# Side-chain changes in a minibinder against a Cyclobacterium regulator

The binder covered a largely helical surface of the regulator of cell morphogenesis and NO signaling from Cyclobacterium. Aromatic and aliphatic side chains lay there alongside both basic and acidic ones. All complexes were modeled, and all binding outcomes were predicted rather than measured.

Target sequence: MDLDMRTASLGAIVTANSWTTDVFDAYGIDYCCRGSERLSDTCERLSIPLDLIADQLQSYVDHHASPRFSFDFWPIGLLASYIERKHHRYVKTQIPLLVNLFKEALHEPSEQMDILFEVKRVFWKAAEDLLDHIQREERILFPYLRKMEANEEGDIPFAAPHFGTVRHSIINLFREHEKEGIWLQQIRDITNNFSLPAQAGYWERLLFPQLAAFEQDMKTHLHLENNILFPKALAVAEKVGAGA

Starting binder, 69 residues: SSILEKYGISPEEFREQLEIIFEYLRERYGHIDPDVDYYMEPENIEKGMKIVQNAQDGNIDKVLEIIAQ

This is the structural model for those sequences.
């Protein structure tokens, strides 16, 4: 890894080597929504010794194979298609399944019934927001990004978007990601890191691991959008939109 | 395939990567309609992996070159 861990942003560190997310997760560091923060600033804010975490990050990278895939060089159109196919499809598929698992788990007697109701309440808010969020990305932002990419090096006229500027749309999507991250963190906190008691019922034992997997997929999803796609899209929009 | 194991990618993941790349190419460049099944055949997997690797490196011109062979 050619990055200086001590001066790099959280998003740049994860982009360079995705294995670093294991270290960040252990410290509770939000690389998805705070990816533009430098590691040094995050450590100062959270009272984490910078040299300690930087050495742990480097040691972890040194003990793992180089990442097989780097999204940093992907064209914005290709990355958008990847996000749609891998992450948006996953969210659309998993939300109905999780809704059914919640219904079944709440139908069984549980010593954790209060926890299940509270997790359900937060999940319904997150799910509703995510489905609407994804729809707007797929219907408005991603088609616009593909048009921008196609016109980046050509003389083809490019009409202004109906949803305002790319920058305004991306700022709103960042805000939505912050709320989604907060709701996912609440679910993790309420479930005590998705812990299952010894007496957990059948449906709880199916539900909690799938909630954990949903959170993990969302972390990768938000990282790709916040730290890679959106910054690249803004850079392209600046070049293309100079006369628009 | 043992070639895909060398690269640490399952056949299912490899196919999905090719599908994503080819969909992007069809939308972006038009008259391109590469066949994923061709690159899933044992004799063509190395070409398919070169496509995936070059796409991941942002080297789309090389991807188009390989497809044109």
């Amino acid at each position: 890894m050619d990055l200086d861990m001590r001066t790099a942003s959280l998003g740049a560190i994860v982009t360079a080597n995705s294995w670093t997310t294991d270290v960040f997760d252990a410290y509770g560091i939000d690389y998805c929504c705070r990816g533009s923060e430098r590691l040094s600033d995050t450590c100062e804010r959270l009272s984490i010794p910078l040299d300690l975490i930087a050495d742990q990050l480097q040691s972890y990278v040194d003990h793992h194979a180089s990442p097989r895939f780097s999204f940093d060089f992907w064209p914005i159109g290709l990355l958008a298609s990847y996000i749609e196919r891998k992450h948006h499809r996953y969210v659309k598929t998993q939300i109905p399944l999780l809704v059914n698992l919640f219904k079944e788990a709440l139908h069984e007697p549980s010593e954790q019934m209060d926890i299940l109701f509270e997790v359900k309440r937060v999940f319904w808010k997150a799910a509703e927001d995510l489905l609407d969020h994804i729809q707007r990305e797929e219907r408005i932002l991603f088609p616009y990004l593909r048009k921008m990419e196609a016109n980046e090096e050509g003389d083809i006229p490019f009409a202004a978007p109906h949803f305002g500027t790319v920058r305004h749309s991306i700022i709103n999507l960042f805000r939505e990601h912050e709320k989604e991250g907060i709701w996912l963190q609440q679910i993790r906190d309420i479930t005590n890191n998705f812990s299952l008691p010894a007496q957990a019922g059948y449906w709880e034992r199916l539900l909690f691991p799938q909630l954990a997997a949903f959170e993990q997929d969302m972390k990768t999803h938000l990282h790709l959008e916040n730290n890679i796609l959106f910054p690249k899209a803004l850079a392209v929009a600046e070049k293309v939109g100079a006369g628009a | 395939s043992s070639i895909l194991e060398k690269y640490g990618i399952s056949p299912e993941e490899f196919r999905e990567q090719l599908e994503i790349i080819f969909e992007y190419l069809r939308e972006r460049y038009g008259h391109i309609d590469p066949d994923v099944d061709y690159y899933m055949e044992p004799e063509n997997i190395e070409k398919g992996m070169k496509i995936v690797q070059n796409a991941q490196d942002g080297n789309i011109d090389k991807v188009l070159e390989i497809i044109a062979q």

Each round changed the best binder so far, called the parent.

## Helix 2 and its surroundings

Round 1 combined Glu16Tyr, Glu19Pro, Glu27Asn and Arg28Glu in binder helix 2. The three glutamates had formed salt bridges with target Lys86, Arg85 and Arg146, respectively, while Arg28 rested against target Ala150. The variant was predicted to be a far weaker binder and could not be placed reliably on the target. Lost charge pairing and a helix-breaking proline were both plausible causes.

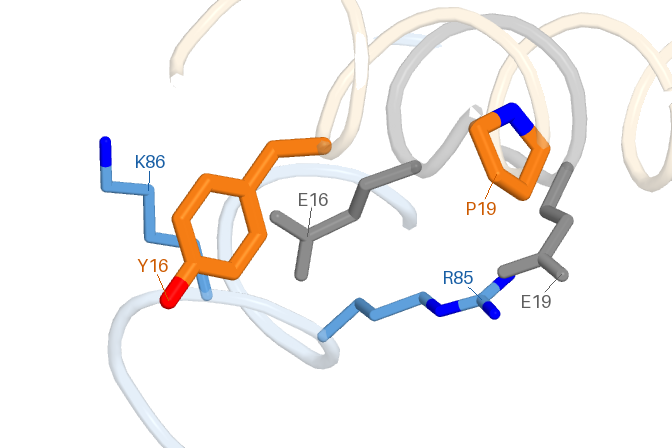
Glu16Tyr and Glu19Pro near target Arg85 and Lys86, with old side chains in gray, new ones in orange and target residues in blue. Here and below, any dashes link polar atoms that lie close in one sampled model; some don't hold up in repeat predictions, and the text doesn't count them.

Round 2 introduced Ile9Leu, Glu19Arg, Tyr24Pro and Ile60Glu. Ile9, in a loop, had no persistent target contact, Glu19 paired with Arg85, and Ile60 in helix 5 touched target Pro75. Tyr24 lay against target Gly77, Leu78 and Glu149, hydrogen bonding to the last. This binder was computed to underperform the parent by a wide margin, and its placement was uncertain. Proline may have distorted helix 2 while removing a well-packed ring, although no change was isolated.

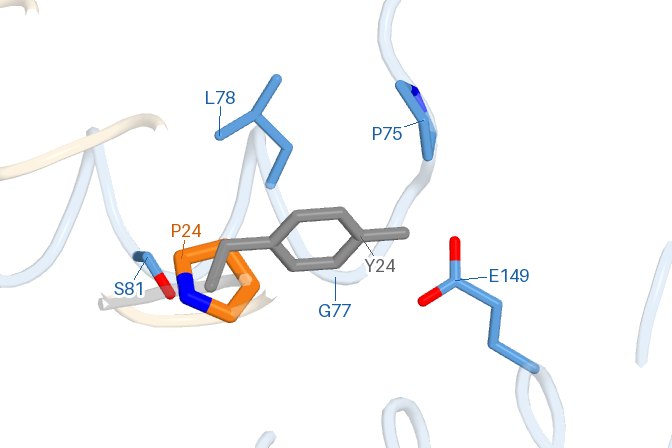
Tyr24Pro, laid onto the parent's pose, near target Gly77, Leu78 and Glu149.

Round 3 made only Glu27Asp, shortening the acid that paired with target Arg146. The modeled complex appeared about as stable as the parent's. Aspartate kept the salt bridge, suggesting that either length of acid could reach the flexible arginine.

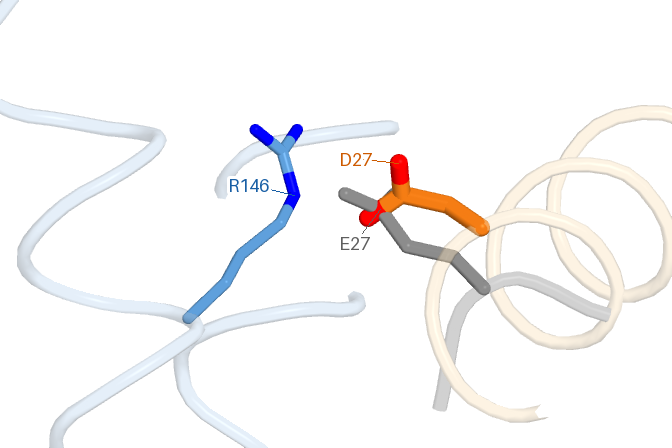
Glu27Asp beside target Arg146.

## Helix 3 and the faces of helix 2

Round 4 tested Tyr39Phe in helix 3, where the tyrosine made no lasting target contact. The binder was expected to engage the target about as tightly as the parent. Phe39 also stayed off the interface, so the hydroxyl seemed dispensable. Binder Ile9 picked up contact with target Phe69, to no evident benefit.

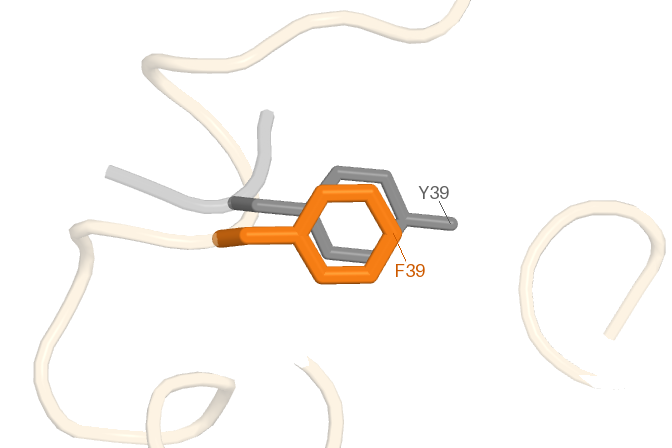
Tyr39Phe, with no target residue close enough to be drawn.

Round 5 paired Pro11Arg with Glu23Asp in helix 2. Pro11 had no regular target partner, whereas Glu23 formed a salt bridge with Arg85. The variant was predicted to bind about as well as the parent. Arg11 remained clear of the target, Asp23 retained the bridge, and binder Glu27 settled against Arg146. Preserving the charge probably sufficed. The starting design remained the parent.

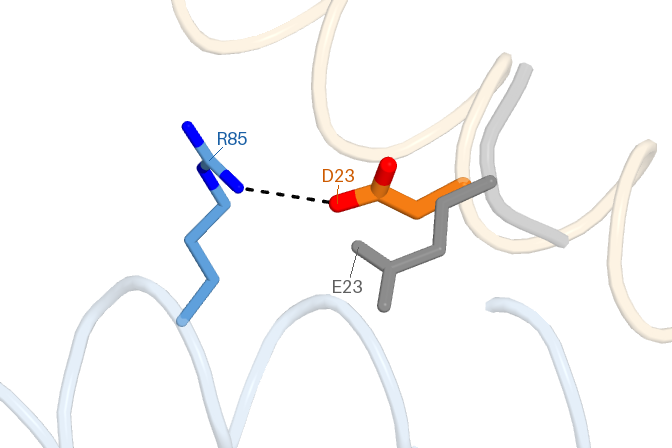
Glu23Asp beside target Arg85.

## Helices 2 and 4 around the hydrophobic patch

Round 6 combined Ile9Val, Ile21Thr, Glu23Asp and Asp57Gln. Ile9 had no consistent contact, Ile21 grazed target Leu78, Glu23 paired with Arg85, and Asp57 in helix 4 grazed target Phe73. With these changes, predicted binding strengthened, and the variant became the parent. The new residues essentially repeated the old contacts. Elsewhere, binder Glu27 gained packing against Arg146, while Arg28 and Ile60 left target Ala150 and Pro75. The contacts did not explain the gain.

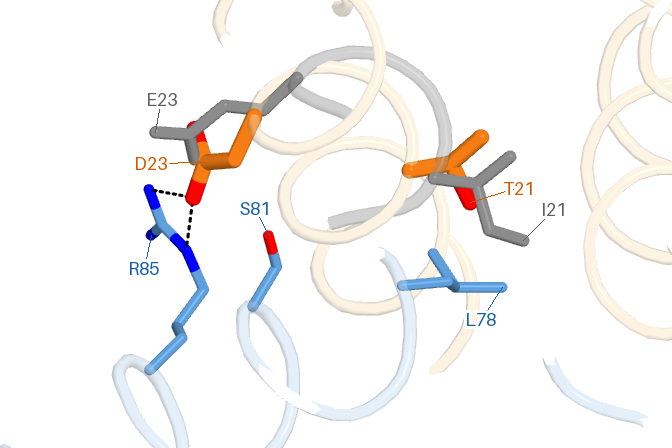
Glu23Asp and Ile21Thr near target Leu78, Ser81 and Arg85.

Round 7 introduced Glu16Gln, Glu19Arg, Ala55Gly and Gln56Met. The glutamates had paired with target Lys86 and Arg85. In helix 4, Ala55 brushed target Pro75 and Leu78, and Gln56 lay against Trp74. The result was predicted to be about as good a binder as the parent and was not retained. Both salt bridges disappeared, Arg19 sat near the like-charged Arg85, and Gly55 made only glancing contact. However, Met56 packed against target Arg68 and Phe69, with backbone-mediated hydrogen bonds to Ser70 and Trp74. Binder Gln57 also hydrogen bonded to Arg68 and Ser70. These gains on the target loop may have offset the poorer charge pairing.

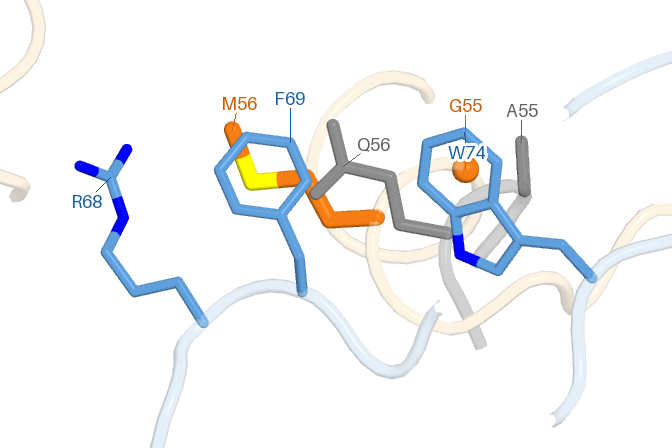
Gln56Met and Ala55Gly near target Arg68, Phe69 and Trp74, with the parent laid onto the new pose.

Round 8 combined Gln17Leu and Glu27Asp in helix 2. Gln17 had lacked a stable target contact, and Glu27 in this parent leaned on Arg146 without a salt bridge. The binder outperformed the parent in the prediction and replaced it. Leu17 packed against target Phe69, and Asp27 added a salt bridge to the packing on Arg146. Binder Gln56 gained contact with Leu78, while Tyr24 lost its packing on Glu149. Since Glu27Asp alone had been neutral, burying leucine against the aromatic ring was an attractive explanation, but that earlier test used a different parent.

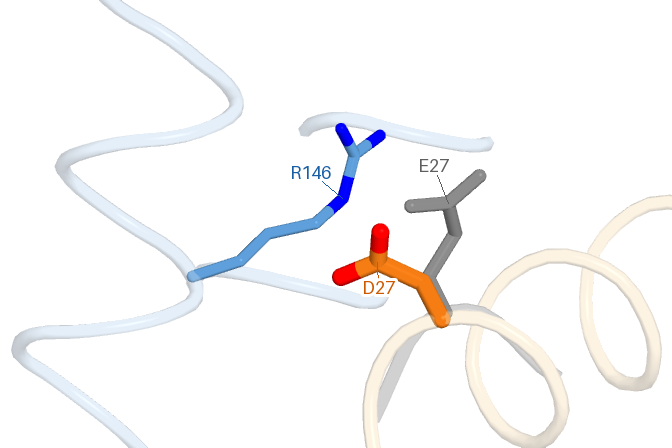
Glu27Asp next to target Arg146.

Round 9 made Thr21Glu, Asp23Lys, Asp27His and Gln56Ile. Thr21 had skimmed target Leu78, the aspartates paired with Arg85 and Arg146, and Gln56 contacted Phe69, Trp74 and Leu78. The modeled complex appeared far less stable, with no dependable binding arrangement. Removing acids opposite both arginines, and placing a charge near Leu78, could each have contributed.

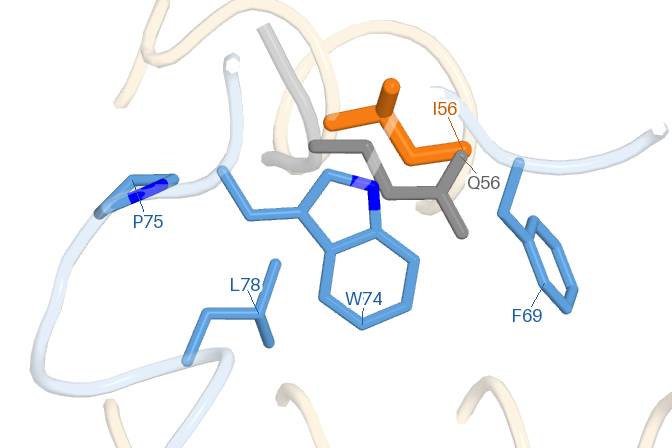
Gln56Ile, laid onto the parent's pose, near target Phe69, Trp74, Pro75 and Leu78.

Round 10 tested Leu17Tyr with Ile20Leu. Leu17 had covered target Phe69, and Ile20 sat against Ser81, Tyr82 and Arg85. The binder was predicted to engage the target less tightly than the parent. Tyr17 still met Phe69, and Leu20 extended its contacts to Trp74 and Leu78, but binder Glu16 and Glu19 lost their packing on Lys86 and Arg85. The altered shapes may have nudged helix 2 away from those basic residues.

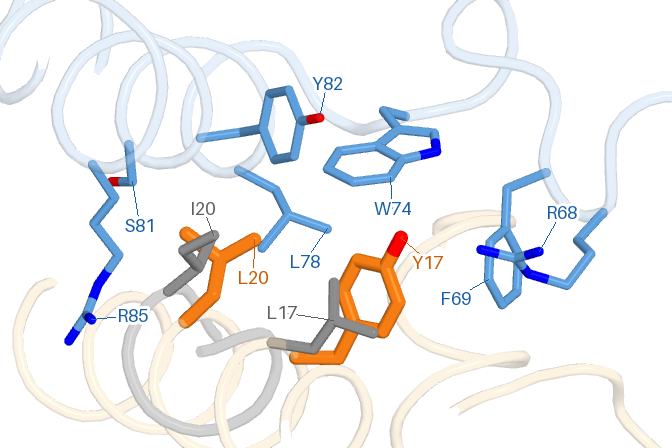
Ile20Leu and Leu17Tyr near target Phe69, Trp74, Leu78, Ser81, Tyr82 and Arg85.

## A binder loop and the acidic edge

Round 11 made Pro34Ala in a binder loop that had no sustained target contact at this position. The variant was computed to bind about as well as the parent and was not kept. Alanine likewise stayed away from the target, and the loop apparently tolerated the loss of proline's rigidity.

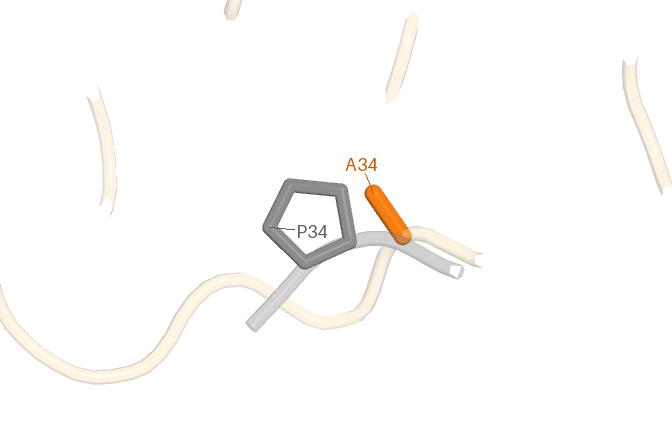
Pro34Ala, with no target residue near enough to show.

Round 12 tested Arg28Trp in helix 2, where the arginine now formed a salt bridge with target Glu153. With this change, binding was expected to weaken. Tryptophan packed against Glu149, Ala150 and Glu153 but could not pair with their acidic groups. This edge of the target apparently favored positive charge over hydrophobic bulk.

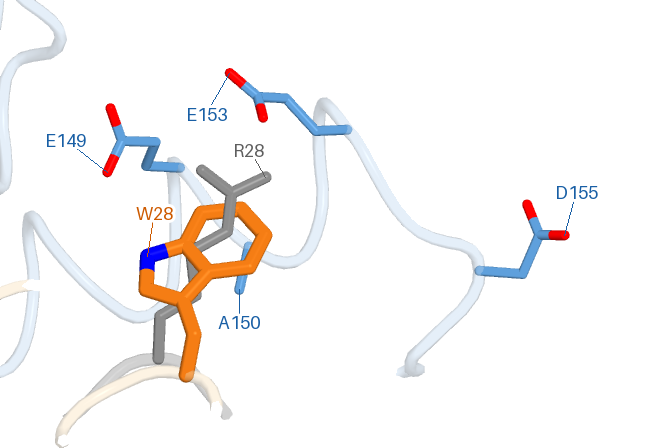
Arg28Trp near target Glu149, Ala150, Glu153 and Asp155.

Round 13 made Ile60His in helix 5, where isoleucine no longer held a target contact. The variant was predicted to be a stronger binder and became the parent. His60 hydrogen bonded to target Glu153, and binder Tyr24 regained packing on Glu149, although Gln56 left Phe69. A hydrogen-bond donor probably suited this acidic neighborhood better than an aliphatic side chain.

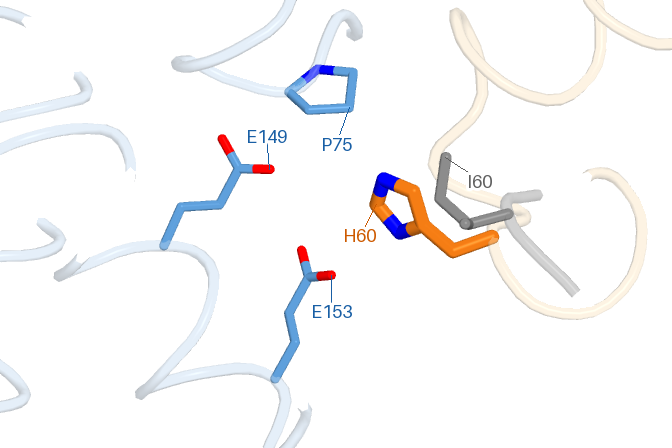
Ile60His near target Pro75, Glu149 and Glu153.

## Binder positions 24 and 27

Round 14 combined Glu19Tyr, Tyr24Leu, Asp27Glu and Gly58Ile. Glu19 and Asp27 had paired with target Arg85 and Arg146, Tyr24 spanned Gly77, Leu78 and Glu149, and Gly58, in a loop, brushed Pro75. In the models, this binder fell far short of the parent and adopted a different pose. Leu24 moved to Arg85, Glu27 paired with target Arg89, and Tyr19 and Ile58 found no lasting partner. Losing several anchoring interactions together may have allowed the shift.

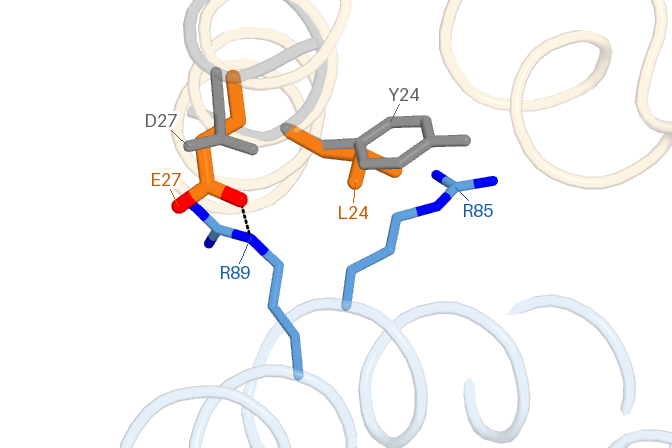
Tyr24Leu and Asp27Glu near target Arg85 and Arg89, with the parent laid onto the new pose.

Round 15 paired Tyr24Leu with Asp27Val, again at the residues that hydrogen bonded to target Glu149 and formed the salt bridge with Arg146. The predicted complex appeared far less stable than the parent's. Leu24 touched Gly77, Leu78 and Arg146 but not Glu149, while Val27 only grazed Arg146, Lys147 and Ile156. Binder Glu16 also lost Lys86. New packing by Val9 on Phe69 and Ile20 on Leu78 seemingly could not replace the polar interactions, though neither change was tested alone.

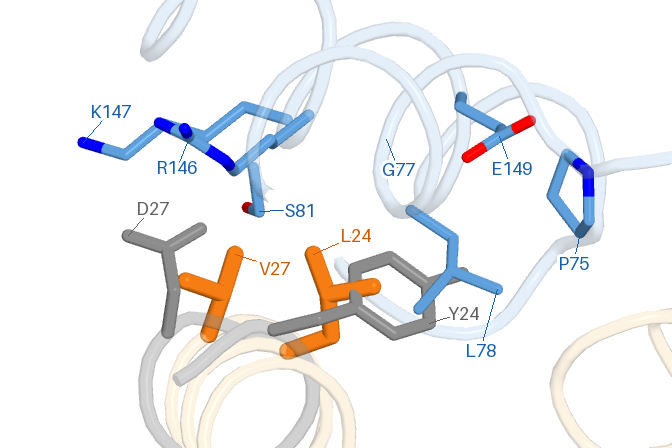
Tyr24Leu and Asp27Val near target Gly77, Leu78, Arg146, Lys147 and Glu149.

## The resulting interface

The best design came from round 13 and carried Ile9Val, Gln17Leu, Ile21Thr, Glu23Asp, Glu27Asp, Asp57Gln and Ile60His. It was predicted to bind far better than the start, with a confidently modeled interface.

Final binder: SSILEKYGVSPEEFRELLEITFDYLRDRYGHIDPDVDYYMEPENIEKGMKIVQNAQQGNHDKVLEIIAQ

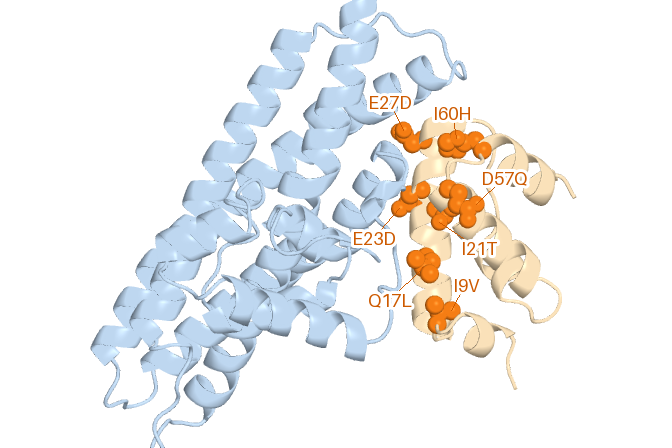
The final complex, with the target in pale blue, the binder in pale orange and side chains differing from the start as orange spheres.

The predictions favored an interface carried mainly by binder helix 2. Leu17 and Ile20 supplied aliphatic packing against target Phe69 and Tyr82, while Tyr24 combined a ring against Gly77 and Leu78 with a hydrogen bond to Glu149. From helix 4, Gln56 covered Trp74 and Leu78.

Around this center, the models favored complementary charge. Binder acids at 13, 16, 19, 23 and 27 faced target Arg68, Lys86, Arg85 and Arg146, with either acid tolerated at 23 and 27. The acidic edge formed by target Glu149, Glu153 and Asp155 suited a positive residue at 28 and a hydrogen-bond donor at 60, the two positions where single changes shifted the outcome.

The predictions argued against tryptophan at 28 and, less directly because the changes came in groups, against prolines in the middle of helix 2, replacing Tyr24, removing the acid at 27, and combining Tyr17 with Leu20. Additional hydrophobic contact was not favored where it came at the cost of these polar pairings.